# Mutating a minibinder against a DUF7668 domain-containing protein

The target is a DUF7668 domain-containing protein from Pseudomonadota, possibly just one domain of it.

Target sequence: MAETISAIIEAFKEGDFSLSRGISGVHPIPNEDATGIEESIRDYGAKLACLPKETWDTSVCIWYGDNWEAMVDLHTLEEGASDLALHLKVREKAGSYSFEFCSVYVP

Starting minibinder: QIEVIDSAEELPESILARIAEKMQDKIESLVLVYDEERGTYTLYYKTFDGRLKRVRASDEDGDLRFSKRASEDGKELLRIVLEAFLR

Predicted structure:
């Protein structure tokens, strides 16, 4: 799970907000949502950093009856730990996990 | 030590009534986490429209210091929940 989420952030750092290059187990992000991610990060005024180990101590994954929803604390080069978070839905199917983007935002 | 509450159904009925009265939007779930290392309470809650929200406060000798972006509704919700669990 942590490796997959880190790959999503690495793609965002490279400007691939739709995840067009593909990440195993991750749904592509529609272009409309991808534009929203770019705008959210730009409006926040910082550049995303690689997710450090600390984010897994502050992030949460909650079971909602038919999926998990994760809120992952993001880090920026300027601040370290930031107020931005990545919201994902996570489902188990056929012995593996799938990840669906919900939002990048200040919760 | 981290303490987690998975659902609003685990709260006393009087507390649920206060939450319903104070929040104009239905709260679908409540999860309270205490991070002993950082000395913080974090309340994760989900509004009717499916948005997952968060309010965080540090406990400074019985006084809550909320994060600068905490909404007034979120602050009130965290106070109500903590009253229920710190009795």
């Amino acid at each position: 799970m942590a490796e997959t989420i880190s790959a999503i952030i690495e793609a965002f750092k490279e400007g691939d907000f739709s995840l067009s290059r593909g990440i195993s187990g991750v749904h592509p992000i529609p272009n409309e949502d991808a534009t929203g991610i770019e705008e959210s990060i730009r409006d926040y005024g910082a550049k995303l950093a690689c997710l450090p180990k600390e984010t897994w101590d502050t992030s949460v994954c909650i079971w909602y009856g038919d999926n998990w929803e994760a809120m992952v604390d993001l880090h920026t080069l300027e601040e370290g730990a930031s107020d931005l978070a990545l919201h994902l839905k996570v489902r188990e199917k056929a012995g593996s996990y799938s990840f669906e983007f919900c939002s990048v935002y200040v919760p | 030590q981290i303490e987690v509450i998975d659902s609003a159904e685990e709260l006393p009925e009087s507390i649920l009534a206060r939450i319903a009265e104070k929040m104009q939007d239905k709260i679908e779930s409540l999860v309270l986490v205490y991070d002993e290392e950082r000395g913080t309470y974090t309340l994760y809650y989900k509004t009717f429209d499916g948005r997952l929200k968060r309010v965080r406060a540090s406990d400074e000798d019985g006084d809550l210091r909320f994060s600068k972006r905490a909404s007034e509704d979120g602050k009130e919700l965290l106070r109500i929940v903590l009253e229920a669990f710190l009795r």

All structures here are computed rather than measured, so every effect on binding is a prediction.

## Round 1: R38H+Y44R+L52Q+R56M

What happens when the binder takes on R38H+Y44R+L52Q+R56M?

Predicted binding is far weaker, and the starting design remains the incumbent, the best so far. In it, binder Y44 on strand 3 rests against target V60, I62 and M71, while binder L52 on strand 4 meets target M71 and H87. Polar replacements may suit this largely hydrophobic patch poorly, but the variant cannot be placed reliably and no mutation is isolated.

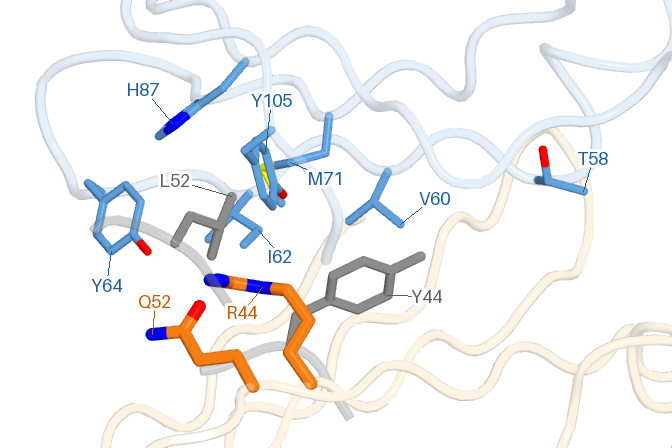
Y44R and L52Q near target V60, I62, M71 and H87, with old side chains gray, new ones orange and target residues blue. Here and below, any dashes link polar atoms that lie close in one sampled model; the text follows the consensus of the predictions, so the two can differ.

## Round 2: Y44N+K46L+L52F+K53R

How does Y44N+K46L+L52F+K53R compare with the start?

It comes out behind in the prediction. Asparagine removes the binder's aromatic ring at 44, and leucine cannot keep binder K46's salt bridge to target E69. Either loss could outweigh any benefit from a larger hydrophobe at 52, though the new contacts are too uncertain to tell.

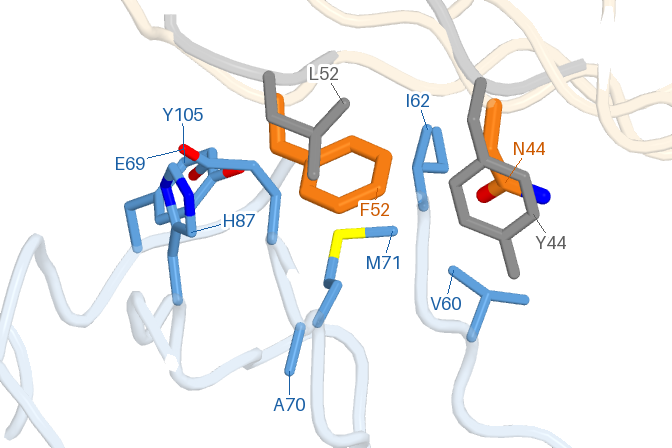
L52F and Y44N near target V60, I62, M71 and H87.

## Round 3: L52E

What does L52E do on the binder's fourth strand?

The modelled interface improves greatly, making this the incumbent. Leucine lay against target M71 and H87, with a backbone hydrogen bond to Y105. Glutamate hydrogen-bonds to target H87, contacts S103 and Y105, and pairs backbone to backbone with V106. Its carboxylate plausibly gives the histidine a polar partner that leucine cannot.

The binder also shifts. Its V33 replaces its Y44 against target V60, its Y44 reaches target Y105, and its R54 bonds to the backbone of target S82. Binder S29 and V31 let go of target Y64 and I62, respectively.

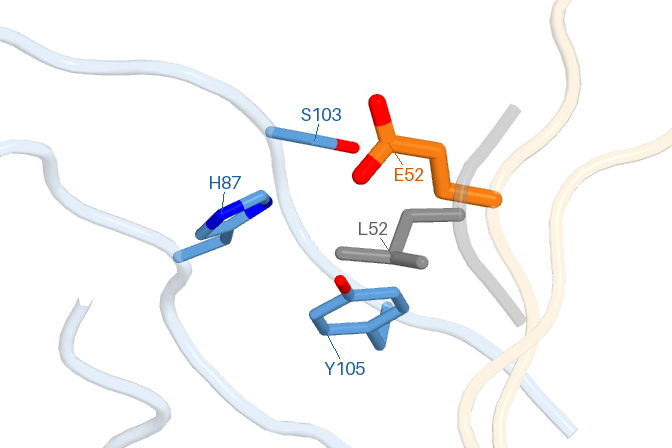
L52E beside target H87, S103 and Y105.

## Round 4: S71A

Does S71A, in a binder loop, make a difference?

The calculation strongly disfavors it. Binder S71 only grazes target P107, and the alanine variant has no dependable placement, so contacts do not explain the result. The serine hydroxyl might help shape the binder's own loop.

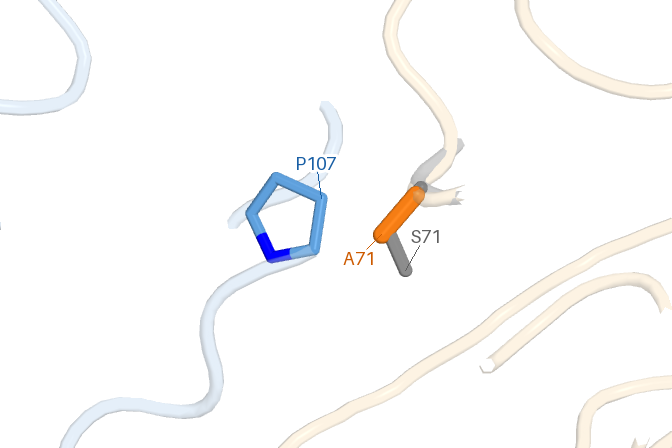
S71A beside target P107.

## Round 5: D35P+Y44K+E52I+R54D

What follows from D35P+Y44K+E52I+R54D, spread over three binder strands?

The modelled interface deteriorates sharply, leaving no trustworthy arrangement. Binder R54 forms salt bridges with target D73 and D83, which aspartate would be expected to repel. Isoleucine at binder 52 also forfeits the hydrogen bond to target H87, and proline may disturb strand 2. Their separate costs are unknown.

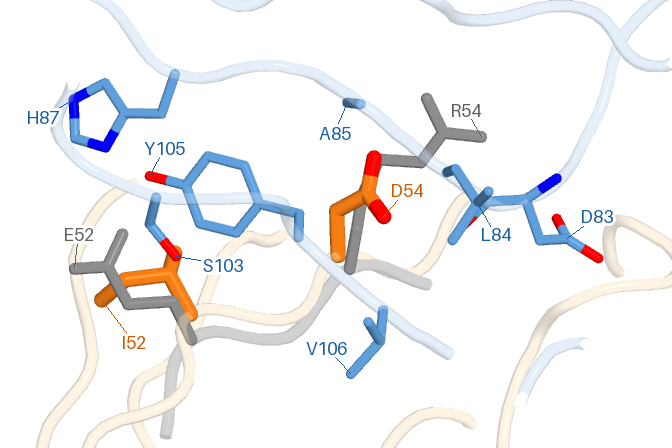
R54D and E52I near target D83, H87, S103 and Y105.

## Round 6: E52V+K53V+R54N+R69A

How does the binder fare with the neutral substitutions E52V+K53V+R54N+R69A?

It is a much poorer predicted binder, with no clear position on the target. Binder R69 reaches from a loop to form a salt bridge with target E79 and a hydrogen bond with the backbone of the target's Y44. Removing it along with binder R54 leaves an acidic patch short of positive partners, a likely cost on top of losing binder E52.

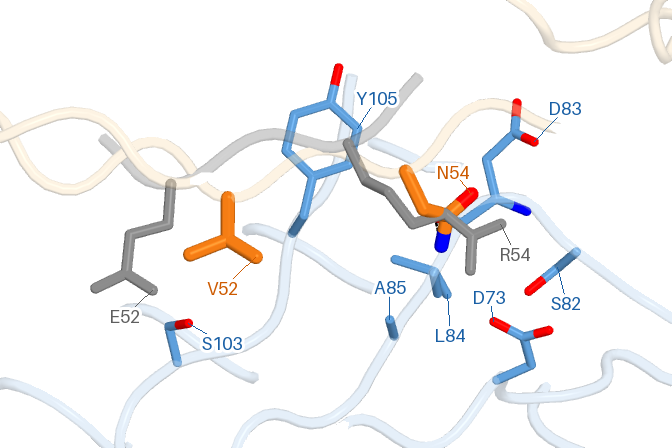
R54N and E52V near target D73, D83, S103 and Y105.

## Round 7: D6R+S7M+A8V+E76R

What is the effect of D6R+S7M+A8V+E76R, mostly near the binder's N-terminus?

Predicted binding is stronger, and all four mutations pass into the new incumbent. On strand 1, binder S7 had no lasting contact, whereas M7 lies against target Y64, a natural pairing of flexible hydrophobe and aromatic ring. Binder I2 also gains contact with target T58. Binder R6, V8 and R76 make no persistent contacts. Methionine is thus a plausible contributor, but it is never tested alone.

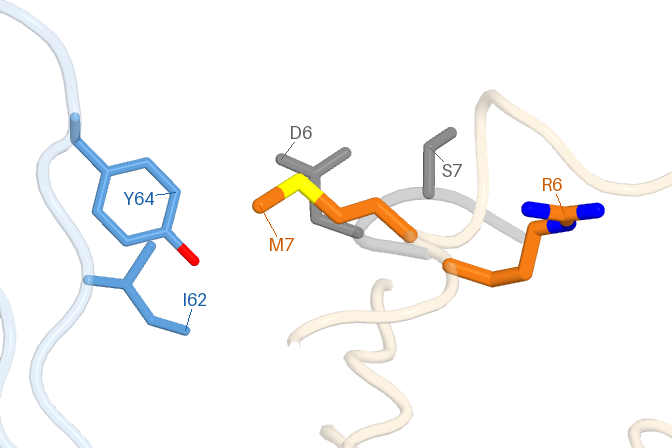
S7M and D6R near target I62 and Y64.

## Round 8: S71T

Where does S71T leave the binder?

It comes out about level in the prediction, so the incumbent keeps serine. Threonine brushes target P107 just as lightly. Since threonine retains a hydroxyl and alanine does not, that group may be what matters at binder position 71.

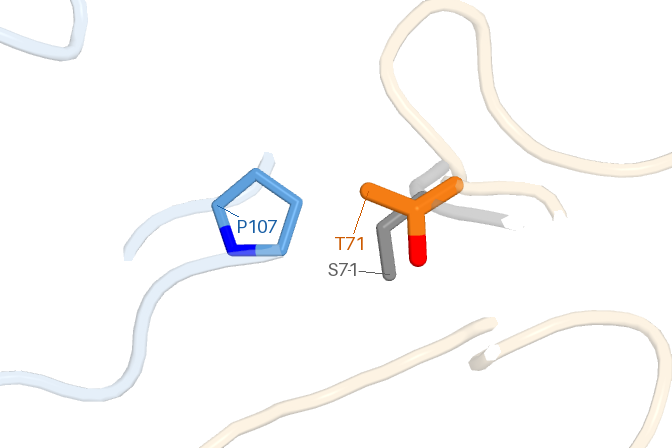
S71T beside target P107.

## Round 9: E3N

Does E3N, on the binder's first strand, matter?

Predicted binding is essentially unchanged, and the mutation is not kept. Neither glutamate nor asparagine holds a contact with the target, which probably explains why the charge is dispensable.

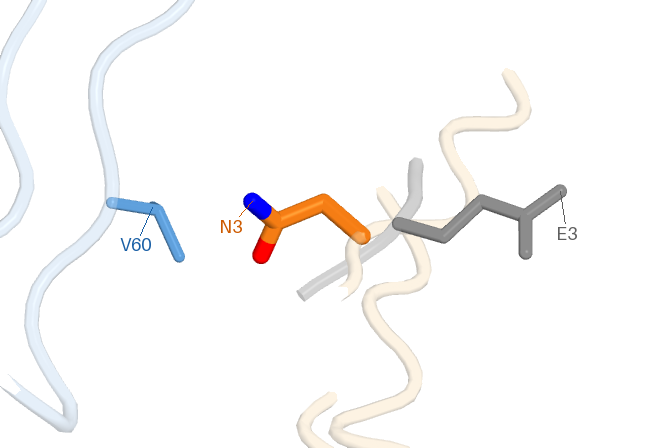
E3N with target V60.

## Round 10: I2L+E52Q+R69Q+A70G

How does the calculation treat I2L+E52Q+R69Q+A70G?

It disfavors the variant heavily and cannot settle its placement. Binder E52 hydrogen-bonds to target H87 and Y105 in the incumbent, and glutamine keeps its length but not its charge. Glutamine at binder 69 gives up the salt bridge to target E79, while glycine may loosen that loop. This round cannot establish that position 52 needs a charge.

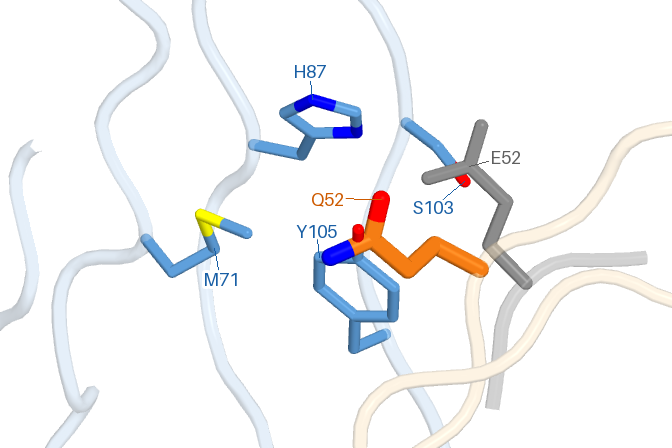
E52Q near target M71, H87, S103 and Y105.

## Round 11: R38Q+E52D+K53R+R54L

What comes of R38Q+E52D+K53R+R54L?

The modelled interface deteriorates. The shorter binder D52 hydrogen-bonds to target S103 instead of H87 and Y105. Binder L54 keeps the backbone pairing with target V106 but loses the salt bridges to D73 and D83. Binder R53 touches target V106 as lysine did, while binder positions 2 and 38 release target T58 and binder R69 releases target D83. The loss is probably shared among several mutations.

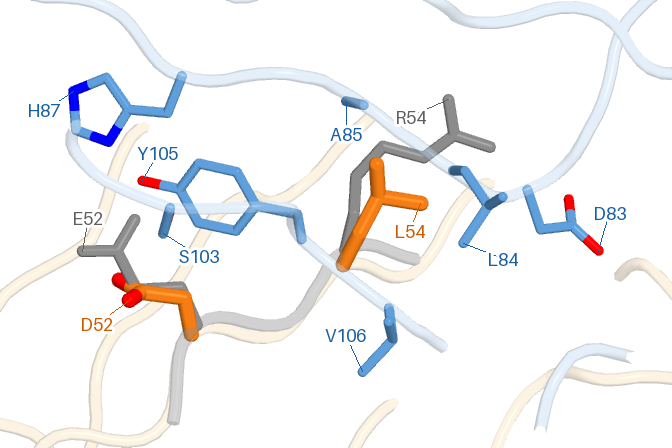
R54L and E52D near target D83, H87, S103, Y105 and V106.

## Round 12: D35N+Y44H+E52A+R54Y

How does D35N+Y44H+E52A+R54Y measure up to the incumbent?

It falls far behind in the prediction, and its contacts cannot be read with confidence. Histidine offers less surface than binder Y44 for target M71 and Y105. Alanine lacks binder E52's hydrogen-bonding group, and tyrosine lacks binder R54's charge. Any of these could contribute.

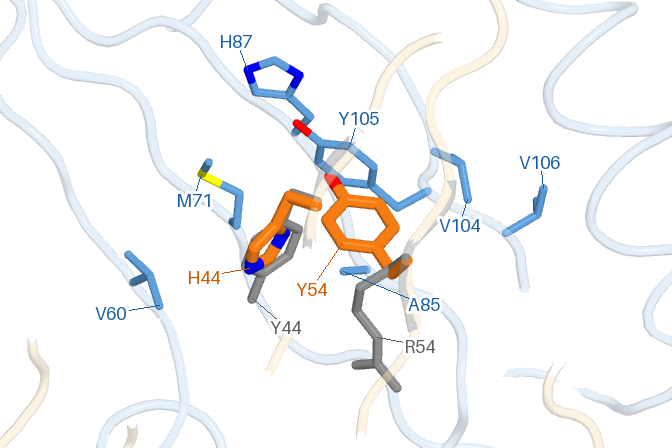
R54Y and Y44H near target V60, M71, Y105 and V106.

## Round 13: E52L

What happens when E52L restores the binder's original leucine?

Predicted binding is much weaker. Leucine returns to target M71 and H87, giving up glutamate's side-chain hydrogen bonds and the pairing with V106. The binder shifts, its Y44 regaining target V60 and I62 while its V33 leaves V60. This mirrors round 3 and suggests that position 52 helps choose how the whole binder sits.

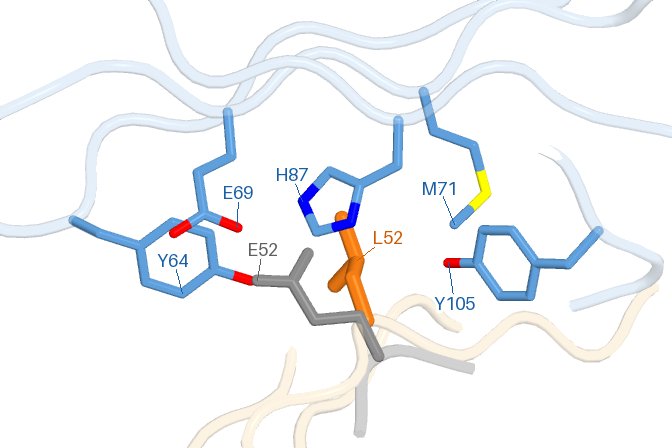
E52L near target M71, H87 and Y105.

## Round 14: I2N+I5M+A17S+K53Q

What does I2N+I5M+A17S+K53Q do to the complex?

The variant is a poorer predicted binder. Binder Q53 stays against target V106 and adds a hydrogen bond to the backbone of P107. However, binder N2 loses isoleucine's contact with target T58, and binder V4 leaves target I62. Binder positions 5 and 17 have no stable contact before or after. Looser packing along strand 1 may outweigh the new bond.

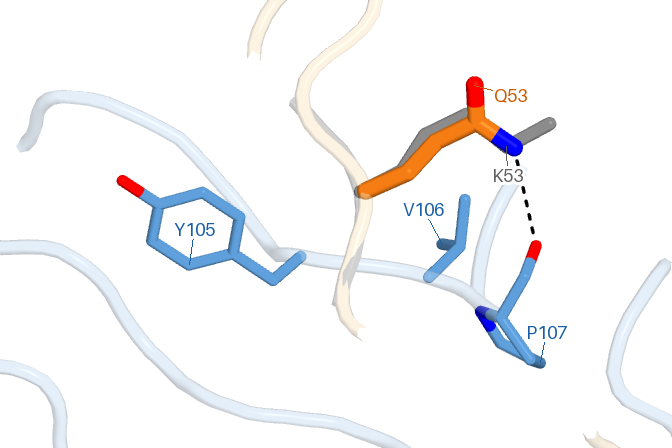
K53Q beside target Y105, V106 and P107.

## Round 15: R54L

What is the effect of R54L alone?

The calculation disfavors it by a wide margin and finds no reliable way to seat the binder. Leucine cannot reproduce arginine's salt bridges to target D73 and D83 or its hydrogen bond to the S82 backbone, so that polar network appears important. The same mutation costs less alongside the others in round 11, which the contacts do not explain.

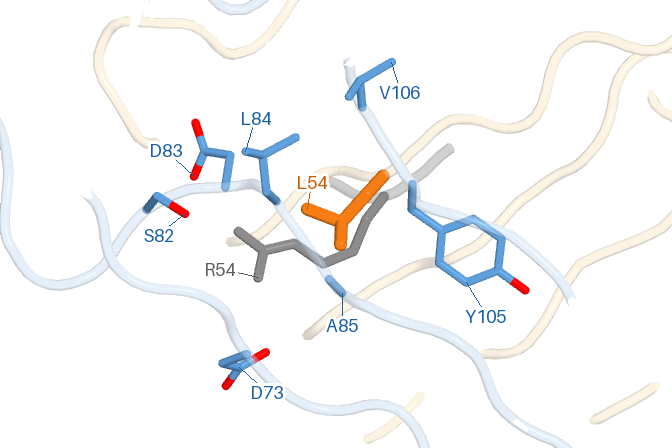
R54L near target D73, S82, D83 and Y105.

## Round 16: I2N+T42S+E52L+A84I

How does the design respond to I2N+T42S+E52L+A84I?

The modelled interface deteriorates severely. Binder L52 again lies against target M71 and H87 as the binder moves. Binder E3 and I5 pick up target W56, but binder V4, V33 and Y44 lose target I62, V60 and Y105, respectively. None of the other mutated residues holds a target contact. Given round 13, E52L could be enough to account for the decline.

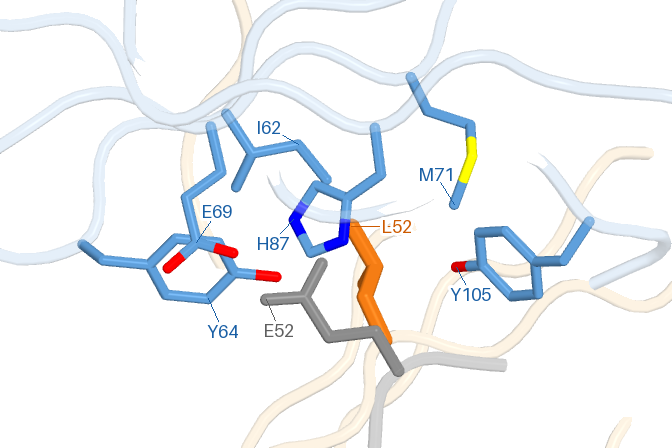
E52L near target I62, M71, H87 and Y105.

## Round 17: D35Y+E52P+R54A+R69E

Where does D35Y+E52P+R54A+R69E stand against the incumbent?

It comes out far behind in the prediction. The binder shifts, and its Y35 gains packing and a backbone hydrogen bond at target T58. Yet binder P52 merely rests on target H87, binder A54 touches Y105 and P107 without salt bridges, and binder E69 only skims V106. The new contacts apparently cannot replace the lost polar network.

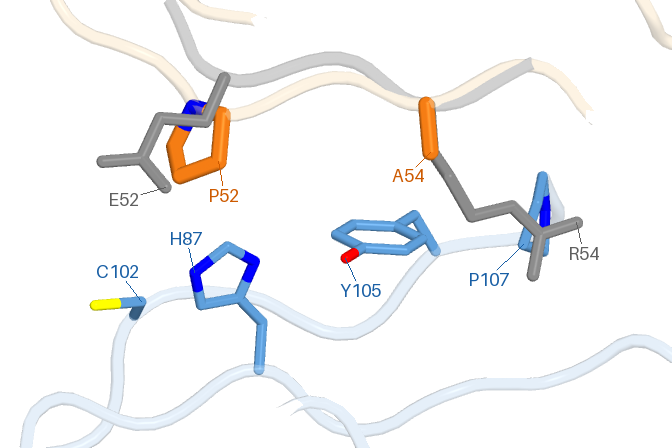
R54A and E52P near target H87, Y105 and P107.

## The resulting design

The best design is the round 7 incumbent, carrying D6R+S7M+A8V+L52E+E76R. It is a far better predicted binder than the start, with a confidently modelled interface.

Final sequence: QIEVIRMVEELPESILARIAEKMQDKIESLVLVYDEERGTYTLYYKTFDGREKRVRASDEDGDLRFSKRASEDGKRLLRIVLEAFLR

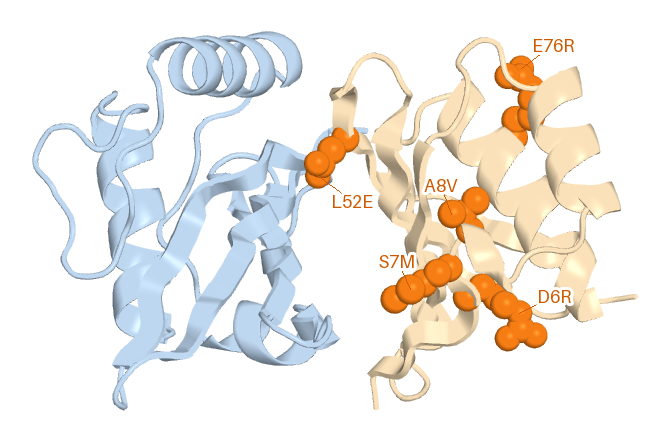
The final complex, with the target pale blue, the binder pale orange and side chains that differ from the start as orange spheres.

## What this target wants from a binder

The predictions favor a binder strand that pairs with the backbone of target V106 and presents two oppositely charged side chains. Glutamate at binder 52 hydrogen-bonds to target H87 and Y105, and arginine at 54 engages target D73, D83 and the S82 backbone. Single mutations support both choices. Binder R56 and R69 add salt bridges to target D73 and E79, and binder S67 hydrogen-bonds to D83, though none is tested alone.

Around this polar core, the favored model places binder Y44 against target M71 and Y105. The hydrophobic binder residues I2, V4, M7 and V33 cover target T58, I62, Y64 and V60, respectively. Their individual importance is less certain.

The calculations argue against leucine at binder 52 or 54, and against alanine at 71, where serine and threonine fare alike. Combinations that strip positive charge from the side facing the target's acidic patch are also disfavored, even when they add contacts elsewhere.